# Nanobody substitutions at the interface with a DUF2087 protein

The target was a DUF2087 domain-containing protein from Arthrobacter terrae.

Target sequence: MLTGIPRNAADRDEVLAHLVIRLFGTEDVLSEPEVNRLLSTVTADVPTLRRALVDFAFLRRDRDGSLYWRTA

Starting nanobody, numbered sequentially: EVQLVESGGGLVQPGGSLRLSCAASGSTSSINLKAWYRQAPGKGRELVAGIIRSGFTRYADSVKGRFTISRDNAKNTLYLQMNSLRPEDTAVYYCAFDDPRVPGSGGIGYWGQGTLVTVSS

Predicted complex (target, then binder):
């Protein structure tokens, strides 16, 4: 269970990259509830992890979160 | 630079069918997500269907089983086949292609002008 996102950029990116590969397939196009369900397996703070994955370009989404997909 | 032009909208009776097309210009081979959105009068824009480069698709619950998104990569064209149309499907339909230069939280960057679909009882 992840308790926090590393503050160091290299460590942060390494953690987020491993999580995105472990939790999301390159063939996934998901709703926000489906993303939340997957993230809940690794963190108690789903909104923070979800925001980080998008902010640091591991996931992409539409504006209202109706659709998530992996960055190429 | 990508430009998108929708066509195929019109007036149709409930239960009818329409096929929307989205002709894209410019290089779109690097674009992963391509999608259709719609906006009914007085409402926000909502997802209808999306397709990613690998061919996997996702549909809004309200259109599952009735609408099919597809593409023709050789023609640089995205399609939406709409069957069993209902009055609540009345909306302007927009083609949208993900612009990877837009930050992920900023939403989809390429949009067409929209094509009006009216389903009248």
């Amino acid at each position: 269970m992840l308790t926090g996102i590393p503050r160091n950029a290299a460590d942060r990116d390494e953690v987020l990259a491993h999580l995105v590969i472990r939790l999301f397939g390159t063939e996934d196009v998901l709703s926000e509830p489906e993303v939340n369900r997957l993230l809940s397996t690794v963190t108690a703070d789903v909104p923070t992890l979800r925001r980080a994955l998008v902010d640091f370009a591991f996931l992409r989404r539409d504006r209202d979160g109706s659709l998530y997909w992996r960055t190429a | 630079e990508v430009q998108l032009v929708e066509s195929g909208g019109g007036l149709v009776q409930p239960g009818g069918s329409l096929r929307l097309s989205c002709a894209a210009s410019g290089s779109t081979s690097s674009i992963n997500l391509k999608a259709w959105y719609r906006q009914a009068p007085g409402k926000g824009r909502e997802l209808v269907a999306g397709i990613i480069r690998s061919g996997f698709t996702r549909y809004a619950d309200s259109v599952k089983g009735r609408f099919t998104i597809s593409r023709d990569n050789a023609k640089n064209t995205l399609y939406l086949q709409m069957n069993s149309l209902r009055p609540e499907d009345t909306a302007v339909y927009y083609c949208a292609f993900d612009d990877p230069r837009v930050p992920g939280s900023g939403g989809i960057g390429y949009w067409g002008q929209g094509t009006l679909v009216t389903v009248s009882s």

None of these binders was made or assayed, so all structures and binding effects are predictions.

## The binder loops at target Glu27, Asp62 and Trp69

I108Y replaced a CDR3 isoleucine that rested against target Asp62 and Trp69. Modeling suggested that it greatly loosened binding relative to the starting design. No reliable pose emerged, possibly because the long, rigid phenol did not fit there.

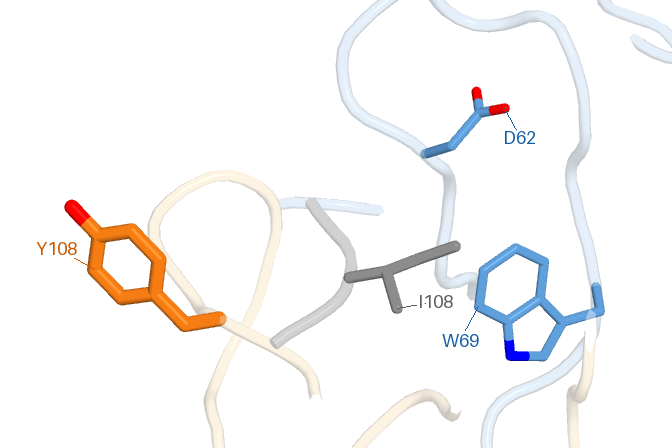
I108Y, overlaid on the earlier pose beside target Asp62 and Trp69, with the old side chain gray, the new one orange and target residues blue. Here and below, any dashes link polar atoms that lie close in one sampled model; the text goes by what most predictions agree on, which may be fewer bonds.

F56L+P100F changed binder Phe56, which lay against target Glu27, and Pro100, which grazed target Arg60. All told, this variant was predicted to bind far more weakly. It could not be placed confidently, and neither substitution could be blamed individually.

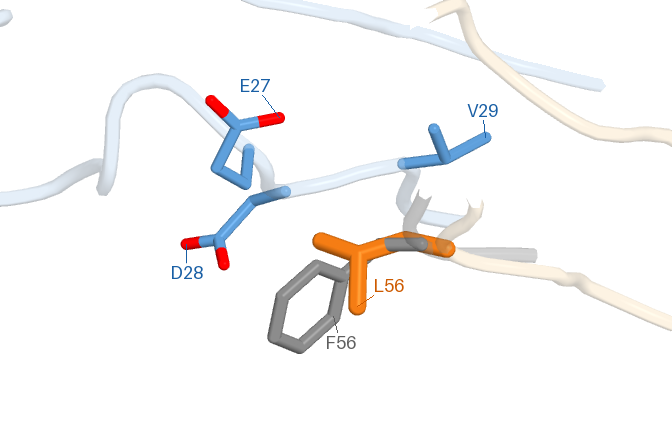
F56L near target Glu27, Asp28 and Val29.

F56G removed the same CDR2 ring from target Glu27. For predicted binding, it was strongly beneficial, and the variant became the running best. Gly56 only brushed target Glu27 and Val29, but binder Ile52 reached target Trp69, and binder Ser54 formed a hydrogen bond to the backbone of target Thr26. Binder Asn32 lost its packing with that tryptophan, and Asp98 its hydrogen bond to it. Glycine's small size and flexibility may have let CDR2 settle closer.

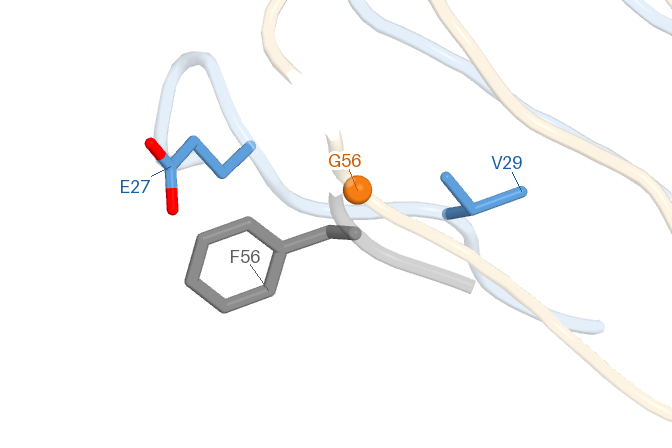
F56G beside target Glu27 and Val29.

L33I+D99M+P103G altered binder Leu33, which contacted target Leu67 and Trp69, along with Asp99 and Pro103, which met target Arg60 through a backbone hydrogen bond and a light touch, respectively. This binder was expected to bind much less avidly than the running best. Without a dependable pose, the cause remained unresolved.

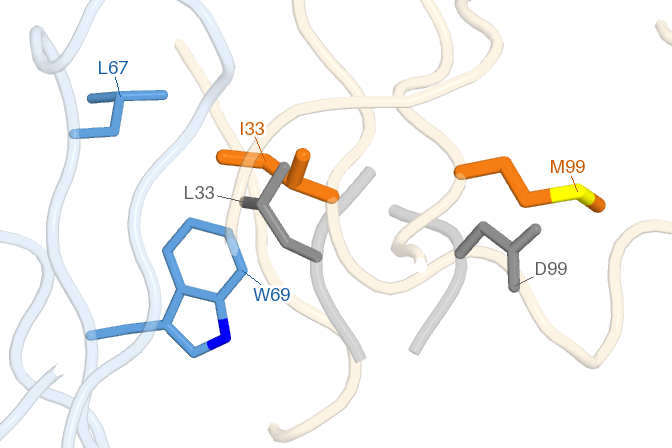
L33I and D99M, with target Leu67 and Trp69.

## CDR2 and the target's Arg60–Arg63 stretch

P100E put a carboxylate in place of the binder proline that grazed target Arg60. The modeled complex suggested looser binding than for the running best. Glu100 also barely reached the arginine, so proline's rigidity may have been given up without a salt bridge in return.

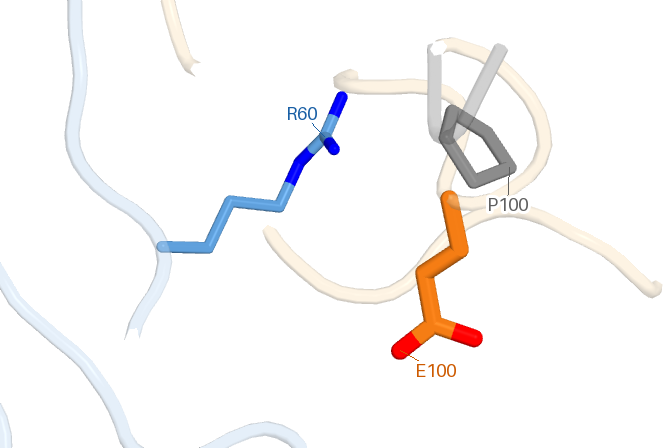
P100E beside target Arg60.

G104Y added a ring to a CDR3 glycine that skimmed target Val54, Arg60 and Arg61. Overall, the variant was predicted to bind about as well as the running best and was not retained. Tyr104 lay against target Val54 and Arg61, and binder Asp98 gained packing with target Arg60. The contacts did not explain the lack of benefit.

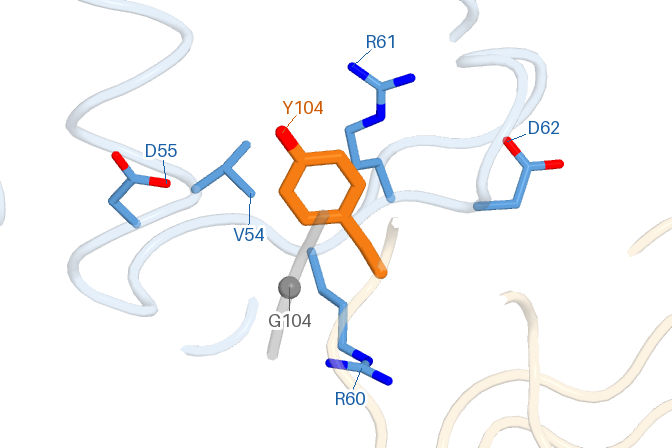
G104Y among target Val54, Asp55, Arg60, Arg61 and Asp62.

G50R+I52D charged two CDR2 positions: Gly50 had no steady target contact, while Ile52 touched target Glu27, Val29 and Trp69. As far as predicted binding went, the pair was severely detrimental, and no credible pose was found. Aspartate may have clashed in charge with target Glu27, or arginine may have lacked room.

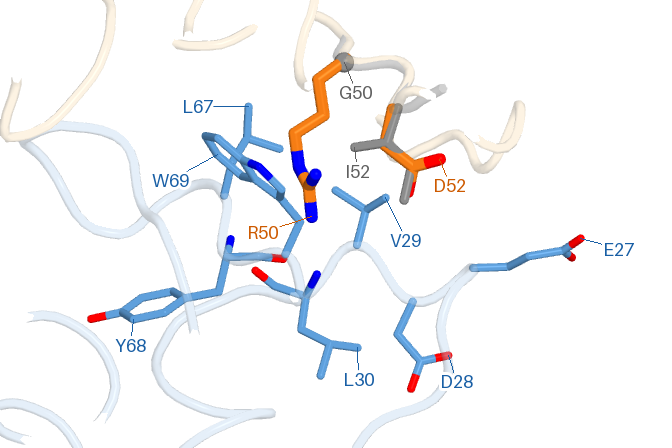
I52D and G50R, overlaid on the earlier pose near target Glu27, Val29, Leu67 and Trp69.

P100E+G107E+I108L changed three CDR3 residues. Pro100 grazed target Arg60, Gly107 grazed Asp62 and Arg63, and Ile108 rested on Asp62. The resulting binder was expected to bind more avidly and became the running best. Glu107 formed a salt bridge with target Arg63, Leu108 stayed against Asp62, and Glu100 lightly touched Arg60 and Thr71. Binder Gly104 gained a backbone hydrogen bond to target Arg60, while binder Ser105 and Gly106 bonded to the backbone of target Arg61. Since P100E alone had been unfavorable, the gain probably depended on one or both of its companions.

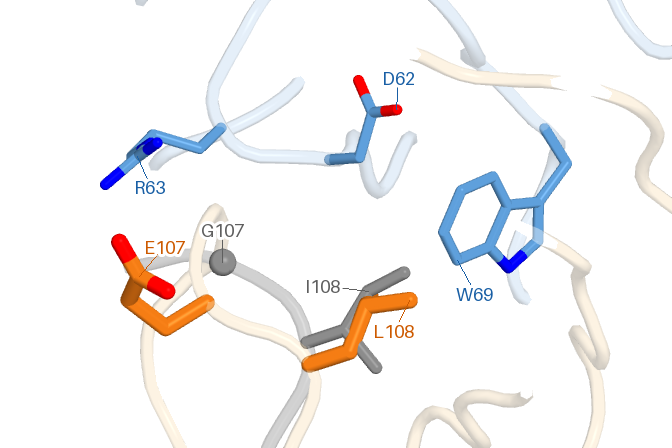
G107E and I108L beside target Asp62, Arg63 and Trp69.

## The surface around target Val29, Leu67 and Trp69

L33Y+I52T+T57S altered binder Leu33, which lay on target Leu67 and Trp69; Ile52, which contacted Glu27, Val29 and Trp69; and Thr57, which brushed Val29. Modeling suggested that the combination greatly loosened binding. The pose was uncertain, perhaps because a bulkier residue at 33 and a more polar one at 52 both disturbed the packing around the tryptophan.

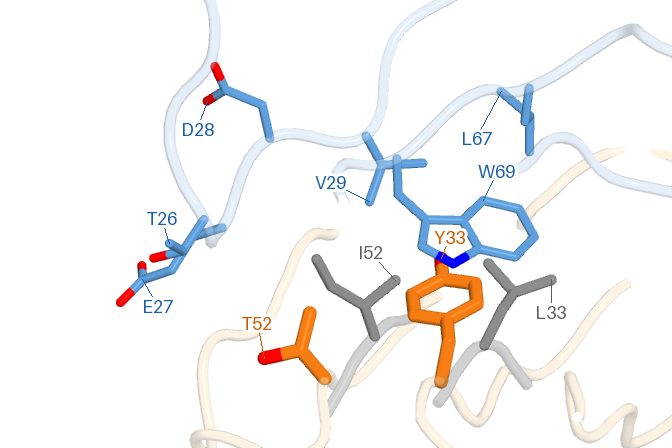
I52T and L33Y near target Glu27, Val29, Leu67 and Trp69.

D98W replaced a CDR3 aspartate that formed a salt bridge with target Arg60 and touched Trp69. All told, the variant was predicted to bind far more weakly, with no reliable pose. Losing the charge pair and inserting a large indole were both plausible causes.

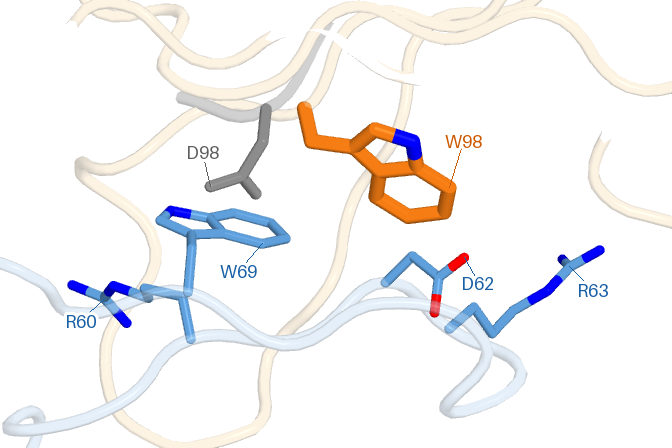
D98W near target Arg60, Asp62, Arg63 and Trp69.

N32S+R58P+D98W combined that substitution with changes to binder Asn32, which grazed target Trp69 and Arg70, and binder Arg58. This arginine lay along target Val29, Leu30, Ser31 and Leu67 and formed a salt bridge with Glu34. For predicted binding, the set was strongly detrimental and gave no trustworthy pose. D98W had done as much alone, so little could be inferred about the other substitutions.

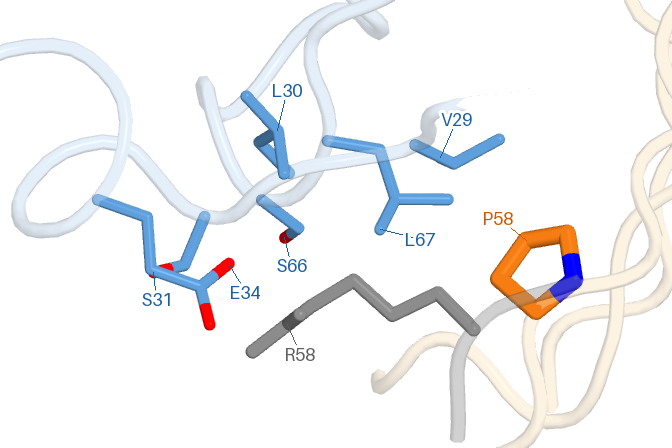
R58P beside target Val29, Leu30, Ser31, Glu34 and Leu67.

L33M+G106V changed the binder leucine on target Leu67 and Trp69, and a CDR3 glycine whose backbone bonded to those of target Arg61 and Arg63. This binder was expected to bind more avidly and became the running best. Met33 kept the leucine's contacts and also reached target Val29, plausibly through its longer, flexible chain. Val106 kept only the Arg63 bond, and binder Gly104 lost its bond to target Arg60. Binder Glu100 now lay against target Arg60 and Thr71 and hydrogen-bonded to Trp69. Neither substitution was tested alone.

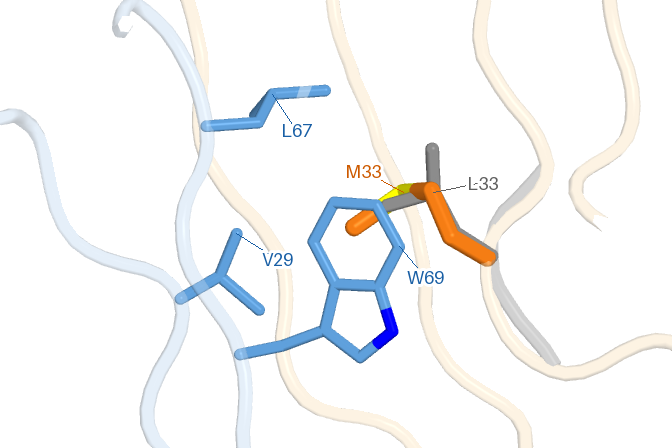
L33M against target Val29, Leu67 and Trp69.

N32A+M33L+E100I altered binder Asn32, which touched target Ala72, along with Met33 and Glu100. Besides the contacts just described, Glu100 had a hydrogen bond to the backbone of target Ala72. The modeled complex suggested much looser binding than for the running best. Ala32 merely grazed target Trp69, and Leu33 no longer reached Val29. Ile100 stayed against target Arg60 and Thr71 and made a backbone bond to Arg60, but lost the bonds to Trp69 and Ala72. Any of these losses could have contributed.

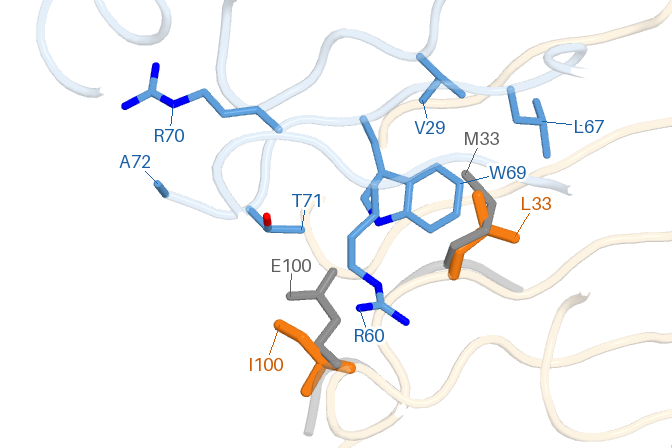
E100I and M33L, with target Val29, Arg60, Leu67, Trp69, Thr71 and Ala72.

## CDR3 along target Asp55, Arg63 and the C terminus

V102D+V106Y+E107D changed binder Val102, whose backbone bonded to target Arg60; Val106, whose backbone bonded to that of Arg63; and Glu107, which now rested against Arg63. Overall, the variant was predicted to bind about as well as the running best, which stayed in place. Tyr106 kept its backbone bond, lay on target Val54, Asp55 and Arg61, and hydrogen-bonded to Asp55. Asp107 formed a salt bridge with target Arg63 and bonded to the backbones of Arg61 and Arg63. Asp102 lost the Arg60 bond, which may have offset these additions.

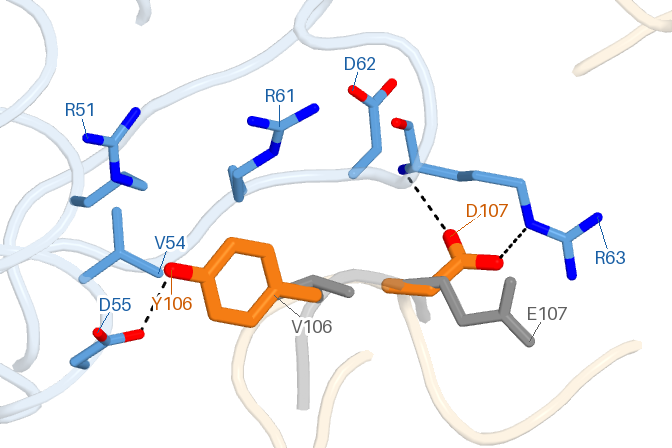
V106Y and E107D near target Val54, Asp55, Arg61 and Arg63.

V106R placed a positive charge on the binder residue that paired with the backbone of target Arg63. As far as predicted binding went, it was roughly neutral and was not carried forward. Arg106 preserved that pairing and added a salt bridge with target Asp55. Such a bridge may gain little if it is exposed to water.

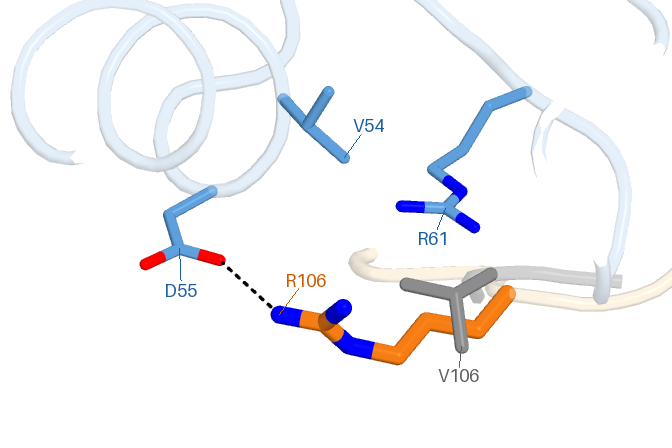
V106R near target Val54, Asp55 and Arg61.

G56F+V106G+L108F altered binder Gly56, which brushed target Glu27 and Val29; Val106, backbone-paired with Arg63; and Leu108, which rested on Asp62. This binder was expected to bind less avidly than the running best. Gly106 kept the backbone bond, Phe108 touched target Asp62 and Trp69, and Phe56 returned to target Glu27. Binder Ser54 lost its bond to target Thr26, and binder Met33 lost contact with target Val29. Given the earlier F56G result, the restored ring at 56 was a likely contributor.

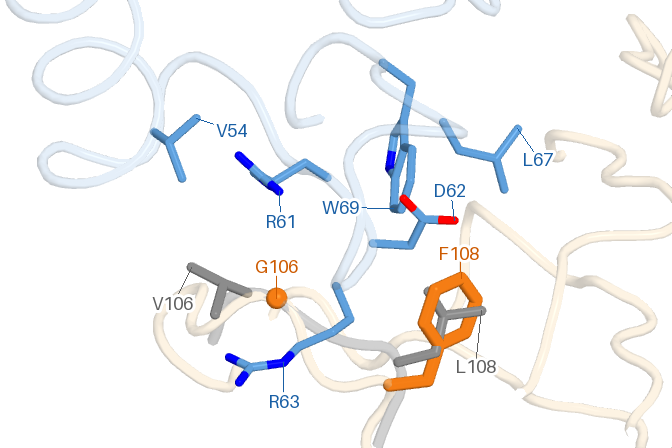
V106G and L108F near target Arg61, Asp62, Arg63 and Trp69.

E100L replaced the binder glutamate that lay against target Arg60 and Thr71 and bonded to Trp69 and Ala72. Modeling suggested that it greatly loosened binding. Leu100 touched only Arg60, although binder Leu108 gained contact with target Trp69. The carboxylate's hydrogen bonds therefore appeared important in this background. They had been absent when P100E was tried alone, which may explain the difference.

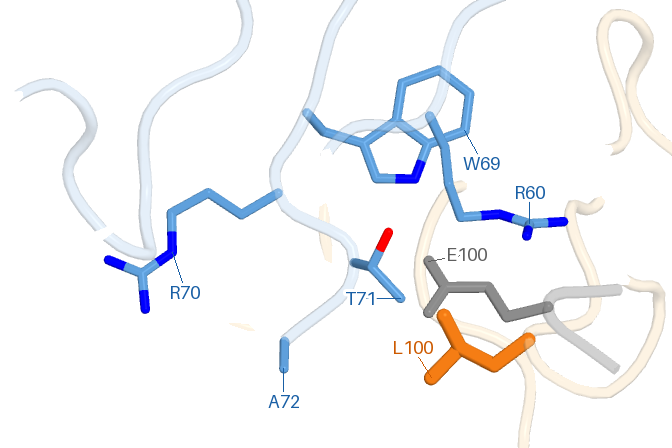
E100L near target Arg60, Trp69, Thr71 and Ala72.

## CDR1 and CDR2 at target Thr26–Glu34 and Ala72

I52V+R58L+D99N changed binder Ile52, on target Glu27, Val29 and Trp69; Arg58, which lay along Val29, Leu30, Ser31 and Leu67 and paired with Glu34; and Asp99, backbone-bonded to Arg60. All told, the variant was predicted to bind more weakly. The new residues preserved these contacts except for the Glu34 salt bridge, making its loss a plausible but unisolated cause. Binder Ser54 also gained contact with target Glu27, while binder Glu100 lost its packing with target Thr71.

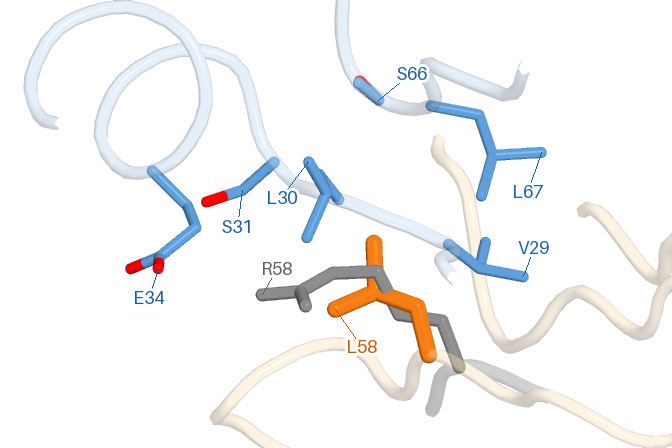
R58L beside target Val29, Leu30, Ser31, Glu34 and Leu67.

N32S+G56S+T57I altered binder Asn32, against target Ala72; Gly56, grazing Glu27 and Val29; and Thr57, grazing Val29. For predicted binding, the combination was strongly detrimental. Ser32 hydrogen-bonded to target Trp69 and Ser56 to the backbone of Glu27, while Ile57 made no steady contact. Binder Ser54 lost its bond to target Thr26, and binder Met33 and Glu100 lost their packing with target Val29 and Arg60, respectively. The new bonds may have come at the cost of a less favorable loop arrangement.

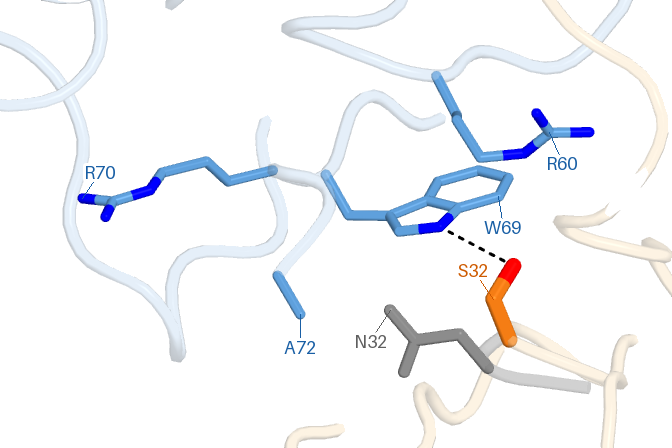
N32S near target Arg60, Trp69, Arg70 and Ala72.

## The complete interface

The best design overall carried L33M+F56G+P100E+G106V+G107E+I108L. It had a confidently modeled interface and was predicted to bind far better than the starting nanobody.

Final sequence: EVQLVESGGGLVQPGGSLRLSCAASGSTSSINMKAWYRQAPGKGRELVAGIIRSGGTRYADSVKGRFTISRDNAKNTLYLQMNSLRPEDTAVYYCAFDDERVPGSVELGYWGQGTLVTVSS

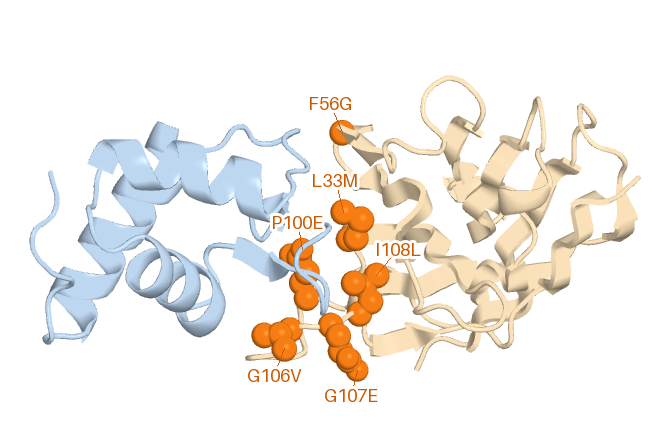
The final complex, with the target pale blue, the binder pale orange and the side chains that differ from the start as orange spheres.

The predictions favored aliphatic side chains over target Val29, Leu67 and Trp69, supplied by binder Met33 and Ile52. In CDR2, they favored glycine at 56, with Ser54 bonding to target Thr26, and arginine at 58 to pair with target Glu34. Framework Tyr37 and Leu47, never varied, contacted target Asp62 and Ser66–Leu67, respectively.

In CDR3, the models favored acidic residues near the target's arginines: Asp98 at Arg60, Glu107 at Arg63, and Glu100 provided it could bond to Trp69 and Ala72. Backbone hydrogen bonds from binder positions 99, 102 and 106 ran along the same stretch. Position 106 tolerated valine, arginine or tyrosine, while 108 suited an aliphatic residue against target Asp62.

The predictions argued against tryptophan at binder position 98, tyrosine at 108, phenylalanine at 56, and swapping a hydrogen-bonded Glu100 for a hydrophobic residue. Polar residues at 52 appeared only in unfavorable combinations, and extra contacts toward target Val54 and Asp55 brought no clear predicted gain.